The target is a DUF4325 domain-containing protein from Pseudomonadota.

Target sequence: MDSNRHLISVPKDFSKTPGTRYIKQGPCSGEKFRTSCLIPALEKYDLLIVDLDGTAGYGSSFIDEAFGGLIRREGFNAEDLLRRIKIKSDEEIELIADVKKAFRDARPN

Starting minibinder sequence: MEKVKREFKRIQRHVEQMRITLELMLKNAGSSVSLEDIAEYLKEELGFLADHIDEFFEAVEEAIEEHG

In silico complex, binder last:
């Protein structure tokens, strides 16, 4: 199928304790995850699978900044992101809908 | 009932994540983290938590209607 796909595991590749919205608020922020993990992977791969399982949980602002920030700050559009990013979240299935909502609700800055 | 349990778990996880994050922010308060950063974080996350609580009560209301 698609040979240009990549798996990101939040606990393995970023943090077991994802935290705040912005880098200035703390080290494991949604802003940091977006800029350090999501953007480089989106530049290299057509499809990303983002595995959210294995952490201490997620703040809503973390999710909104990591994913909604792709639209607000980085210039992506929601249709492309829904196609290119798939969320695995067996521990908290509601996070899948949260990410999709972040894509739908975000507006370019 | 299953939706009610899921929504309650979601609130529990959100509260626990807030607790962990606040502990880290307070540990760094006055150096790398300002009081304004902490206040902004709390204001925003409490708003999201209120939304989750509303969703929980909607699930309870649905369960009551299904069993009533």
């Amino acid at each position: 199928m698609d040979s240009n796909r990549h798996l990101i595991s939040v606990p393995k590749d970023f943090s077991k304790t994802p935290g705040t919205r912005y880098i200035k608020q703390g080290p494991c922020s949604g802003e940091k995850f977006r800029t350090s993990c999501l953007i480089p992977a989106l530049e290299k791969y057509d499809l990303l699978i983002v595995d959210l399982d294995g952490t201490a949980g997620y703040g809503s602002s973390f999710i909104d900044e990591a994913f909604g920030g792709l639209i607000r700050r980085e210039g992506f559009n929601a249709e492309d992101l829904l196609r290119r990013i798939k969320i695995k979240s067996d521990e908290e299935i509601e996070l899948i809908a949260d990410v999709k909502k972040a894509f739908r609700d975000a507006r370019p800055n | 009932m299953e939706k009610v349990k899921r929504e309650f778990k979601r609130i529990q996880r959100h509260v626990e994540q807030m607790r962990i994050t606040l502990e880290l922010m307070l540990k760094n308060a006055g150096s790398s983290v300002s009081l304004e950063d902490i206040a902004e974080y709390l204001k925003e996350e409490l708003g999201f938590l209120a939304d989750h609580i509303d969703e929980f009560f909607e699930a309870v209301e649905e369960a009551i209607e299904e069993h009533g």

All structures and binding effects here are computed predictions that experiments would have to confirm.

## Met25Arg

How does Met25Arg, in the binder's first helix, affect binding? Predicted binding is about unchanged, so the starting design remains the parent sequence, on which the next mutant is built. Methionine rests against target Thr20 and Gln25. Arginine loses Thr20 but hydrogen-bonds to the backbone of target Gln25, apparently an even trade.

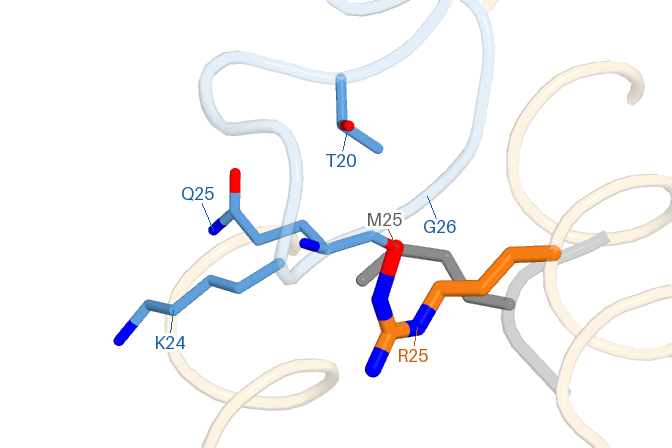
Met25Arg is shown with the old side chain in gray, the new one in orange, and target residues including Thr20 and Gln25 in blue. The close-ups each come from a single predicted structure, whose polar contacts are dashed; some don't hold up in repeat predictions, and the text doesn't count them.

## Glu45Arg

Is Glu45Arg, in the second helix, an improvement or a regression? A large predicted regression. Glutamate lies against target Gly59 and hydrogen-bonds to the backbone of Ser60 and Ser61, as well as the Ser61 side chain. Arginine cannot accept hydrogen bonds as a carboxylate does, which may be why this mutant cannot be placed reliably on the target.

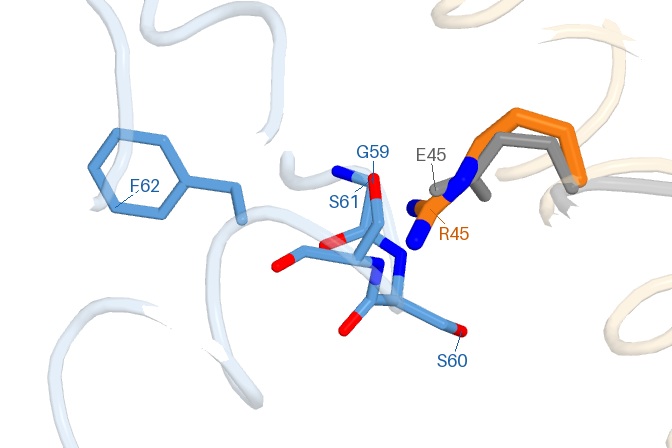
Glu45Arg is overlaid on the parent's pose beside target Gly59, Ser60 and Ser61.

## Phe48Tyr

Would Phe48Tyr leave binding unaffected? No, predicted binding rises, and this mutant becomes the parent sequence. Either ring reaches from the second helix to target Ser60 and Ser61, but tyrosine's hydroxyl adds a hydrogen bond to target Arg21, a plausible source of the gain. Elsewhere, binder Arg6 picks up target Ile93, while binder Arg13 exchanges its contacts with target Glu92 and the Glu91 backbone for a salt bridge to Glu91.

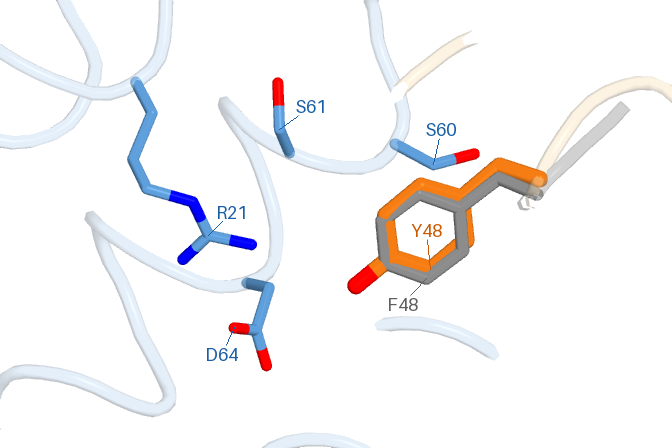
Phe48Tyr is shown with target Arg21, Ser60 and Ser61.

## Glu45Leu

Does the Glu45Leu mutant bind more tightly or more loosely than the parent sequence? Far more loosely, by prediction, and its position on the target is uncertain. Leucine offers bulk without polarity, so it probably leaves the hydrogen-bond donors of target Ser60 and Ser61 without a partner.

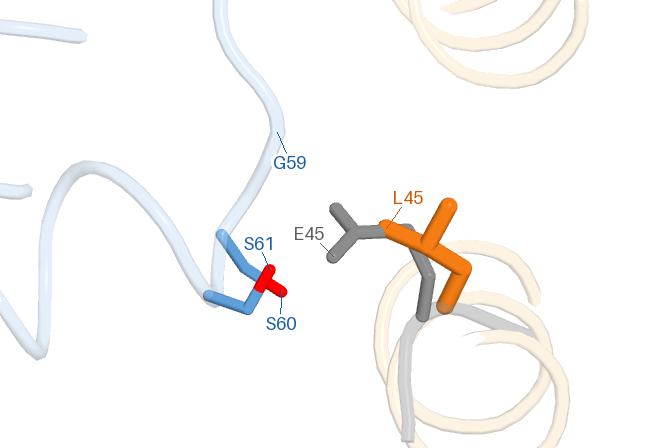
Glu45Leu is shown with target Gly59, Ser60 and Ser61.

## Glu45Ala

What happens to predicted affinity with Glu45Ala? It falls steeply, again with no dependable bound structure. Alanine is too small to crowd the site, which suggests that the problem shared by these substitutions is the loss of glutamate's hydrogen bonds to target Ser60 and Ser61.

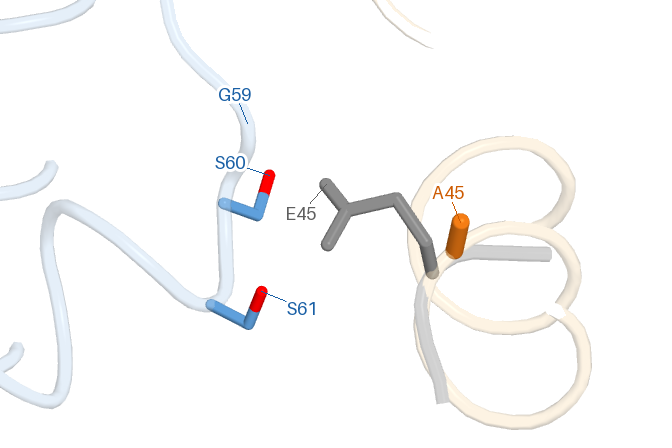
Glu45Ala is overlaid on the parent's pose beside target Gly59, Ser60 and Ser61.

## Gln17Asn

What does Gln17Asn do to binding? Predicted binding improves greatly, and the mutation is carried forward. From the first helix, glutamine touches target Gly57 and Tyr58 and hydrogen-bonds to the backbone of Pro18 and Gly59. Asparagine keeps all of this and adds a bond to the Gly57 backbone. Being one methylene shorter, it seems to fit its amide better between these target loops. The gain comes despite binder Asp37 losing contact with target Gln25, and binder Glu44 with target Ser61.

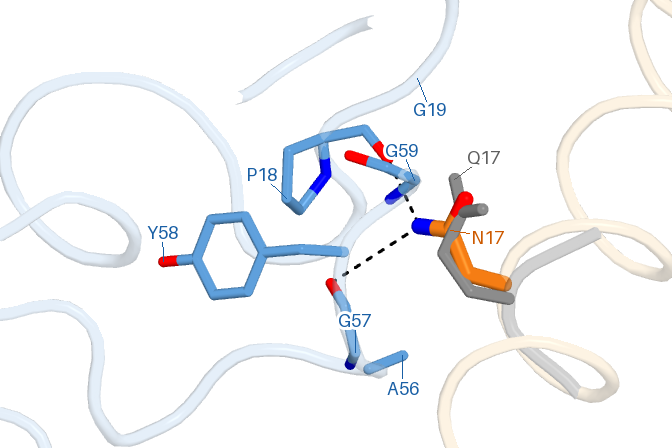
Gln17Asn is shown with target Pro18, Gly57, Tyr58 and Gly59.

## Arg13Tyr

Is Arg13Tyr a step forward or back for binding? A predicted step back. This first-helix arginine touches target Gly57 and forms salt bridges with Glu91 and Glu92. Tyrosine still contacts both glutamates and hydrogen-bonds to the Glu91 backbone, but it has no charge to offer them. Binder Arg10 also loses its bridge to target Glu92, so weaker charge pairing with this acidic loop is a likely cause.

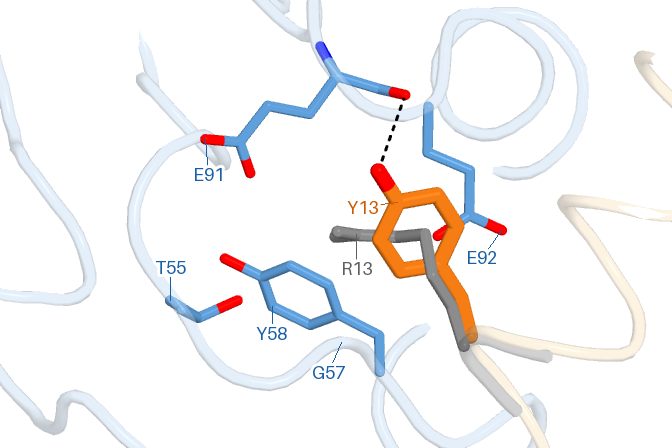
Arg13Tyr is shown with target Gly57, Glu91 and Glu92.

## His52Thr

Is it true that His52Thr leaves binding as it is? No, predicted binding drops. Histidine, in the second helix, only grazes target Ser60, and threonine makes no lasting contact, so the direct contacts explain little. Shifts elsewhere are mixed, though a lost salt bridge between binder Glu40 and target Lys24 may contribute.

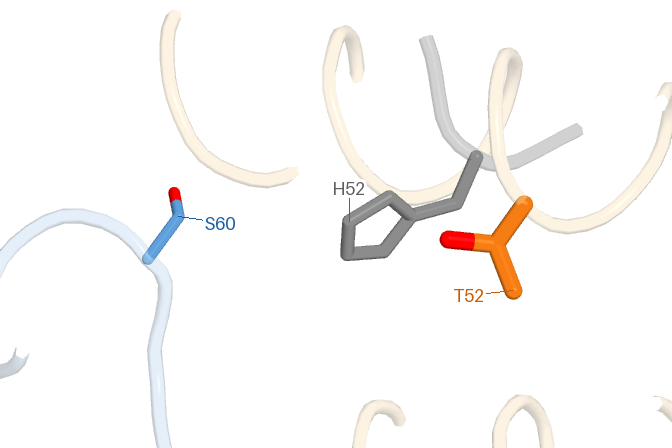
His52Thr is shown with target Ser60.

## Glu16Asn

Does Glu16Asn tighten or loosen binding? It is predicted to tighten it, and the mutant becomes the parent sequence. Glutamate at this first-helix position has no stable partner on the target, and asparagine merely brushes target Ala56. The contacts do not account for the gain, although removing a negative charge might suit the target's acidic patch.

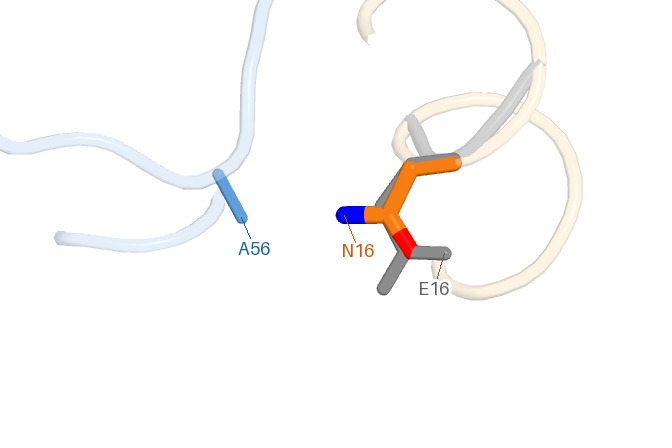
Glu16Asn is shown with target Ala56.

## Glu7Lys+Met25Gln

How does predicted affinity respond to Glu7Lys+Met25Gln? It rises, and both first-helix mutations are kept. Binder Glu7 sits near the like charge of target Glu94, and lysine presumably relieves that repulsion while making only slight contact. The binder's new Gln25 retains methionine's contact with target Thr20 and hydrogen-bonds to the backbone of the target's own Gln25, which binder Val33 and Asp37 now also touch. Neither mutation is tested alone, so the credit cannot be divided.

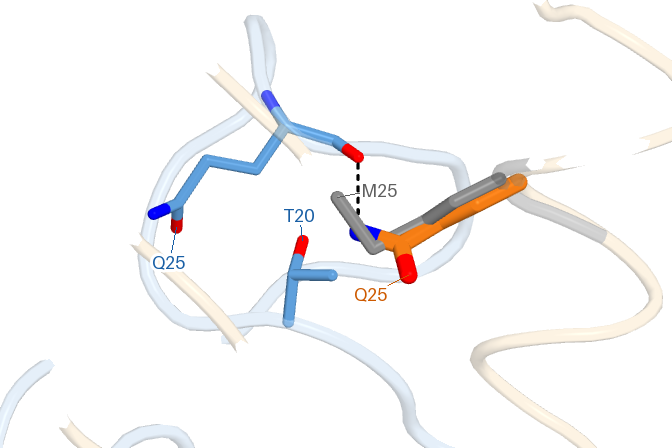
Met25Gln is shown with target Thr20 and Gln25.

## Glu44Lys

What is the effect of Glu44Lys on binding? Predicted binding is impaired. Glutamate, in the second helix, forms a salt bridge with target Arg21, whereas lysine only skims target Ser61. Replacing that attraction with a like charge probably costs more than is recovered by a new bridge between binder Lys7 and target Glu94.

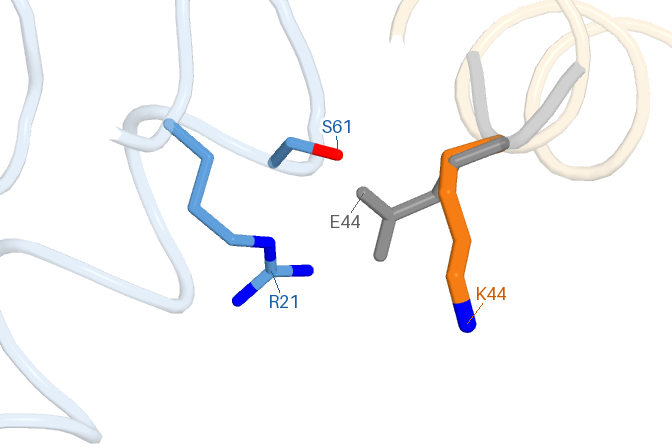
Glu44Lys is shown with target Arg21 and Ser61.

## Lys27Ser+Asp37Asn

Is Lys27Ser+Asp37Asn an improvement or a regression? Neither, as it is predicted to perform on par, and the parent sequence stays. Binder position 27, in the first helix, has no persistent target contact with either side chain. In the second helix, Asn37 replaces aspartate's salt bridge to target Lys24 with a hydrogen bond to that residue's backbone, which may compensate.

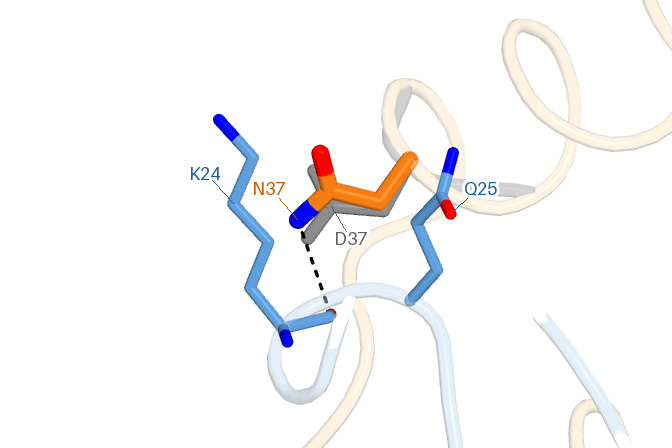
Asp37Asn is shown with target Lys24 and Gln25.

## Asp37Glu

Would Asp37Glu leave binding unaffected? Yes, predicted binding is essentially the same, and the mutation is not kept. Both acids lie against target Lys24 and Gln25 and form a salt bridge with the lysine, whose flexibility probably accommodates the extra length.

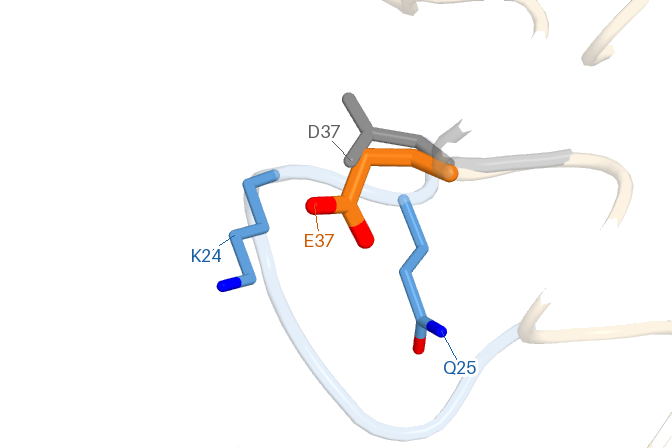
Asp37Glu is shown with target Lys24 and Gln25.

## Arg6Glu

Does the Arg6Glu mutant hold the target more tightly or more loosely? It is expected to bind about as well, leaving the parent sequence in place. This first-helix arginine touches target Ile93 and pairs with Glu94, while glutamate brings a like charge near Glu94. However, binder Lys7 and Arg10 now form their own salt bridges to that residue, which may offset the loss.

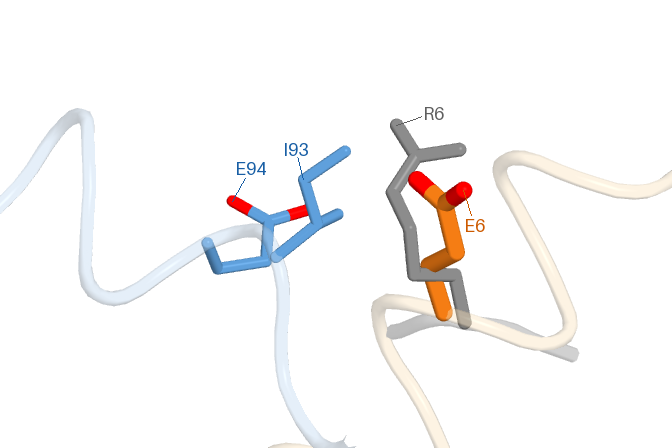
Arg6Glu is shown with target Ile93 and Glu94.

## Tyr41Leu

What does Tyr41Leu do to predicted affinity? It lowers it. Tyrosine, in the second helix, rests on target Thr20. Leucine keeps that contact and also reaches target Gln25, and binder Lys7 and Arg10 gain bridges to target Glu94, so the decline is not obvious from the contacts. The broad ring may fit better, or it may matter that binder Leu24 loses touch with target Pro27.

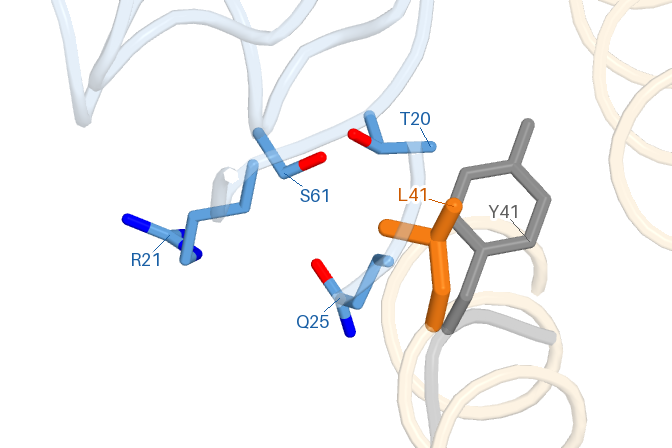
Tyr41Leu is shown with target Thr20 and Gln25.

## Tyr48Gln

How does binding fare with Tyr48Gln? It is predicted to be severely impaired. Tyrosine lies across target Ser60 and Ser61, while glutamine reaches only Ser60. The earlier hydrogen bond from Tyr48 to target Arg21 is not seen in this parent, so lost aromatic packing is the likelier explanation.

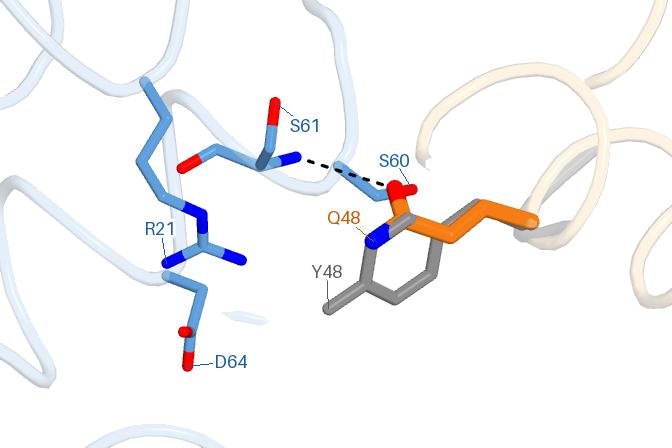
Tyr48Gln is shown with target Arg21, Ser60 and Ser61.

## Arg10Gln

Is Arg10Gln better or worse for binding? Neither, by prediction, so the parent sequence is retained. Glutamine preserves this first-helix position's contact with target Glu94 but gives up the salt bridge to Asp98, suggesting that this bridge adds little.

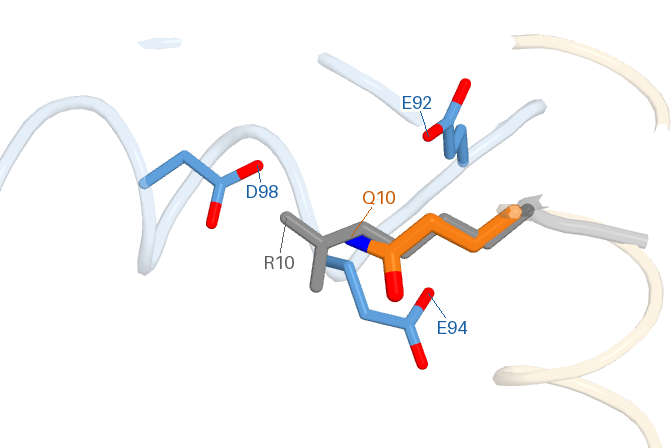
Arg10Gln is shown with target Glu94 and Asp98.

## Asn16Ile

Is it true that Asn16Ile makes no difference to binding? Yes, essentially none is predicted, and asparagine stays. Both side chains only brush target Ala56. That a hydrophobic residue serves as well as an amide fits the idea that the earlier gain comes from removing glutamate.

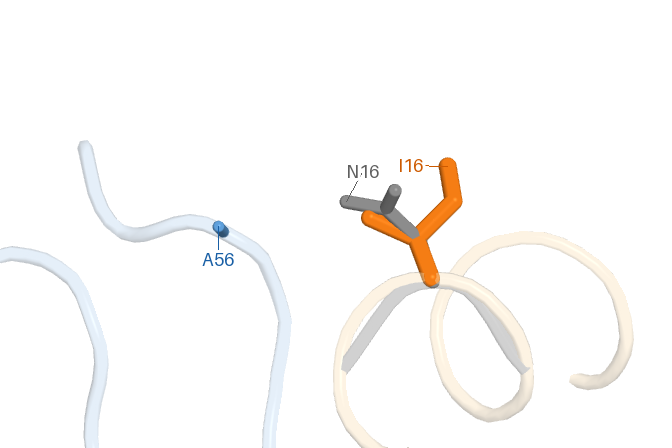
Asn16Ile is shown with target Ala56.

## The best design

Which design comes out on top? The one carrying Glu7Lys+Glu16Asn+Gln17Asn+Met25Gln+Phe48Tyr, which has a confidently modelled interface and is predicted to bind far better than the starting design.

Its sequence: MEKVKRKFKRIQRHVNNMRITLELQLKNAGSSVSLEDIAEYLKEELGYLADHIDEFFEAVEEAIEEHG

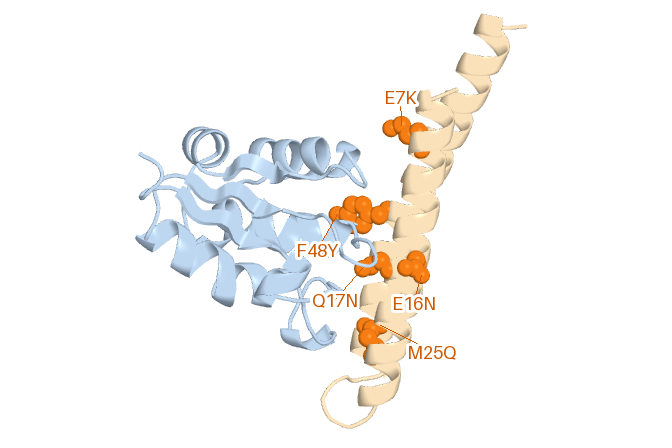
The whole complex shows the target in pale blue and the binder in pale orange, with side chains that differ from the start as orange spheres.

## What the target wants

What do the predictions favor in a binder? Above all, they favor well-fitted hydrogen bonds to the target's backbone, with an aromatic ring alongside. That means the short amide of Asn17 against target Pro18, Gly57 and Gly59, and both the carboxylate of Glu45 and the ring of Tyr48 at target Ser60 and Ser61.

Around this core, they favor binder Arg13 facing target Glu91 and Glu92, binder Glu44 facing target Arg21, and binder Tyr41 on target Thr20. The binder's Lys7 and Gln25 help when introduced together, and histidine is preferred to threonine at position 52 for unclear reasons. Binder positions 6, 10, 27 and 37 tolerate the substitutions tried.

The predictions argue most strongly against replacing the binder's Glu45, removing the ring at position 48, or using the longer amide at 17. They also disfavor tyrosine at 13, glutamate at 16, leucine at 41 and a reversed charge at 44.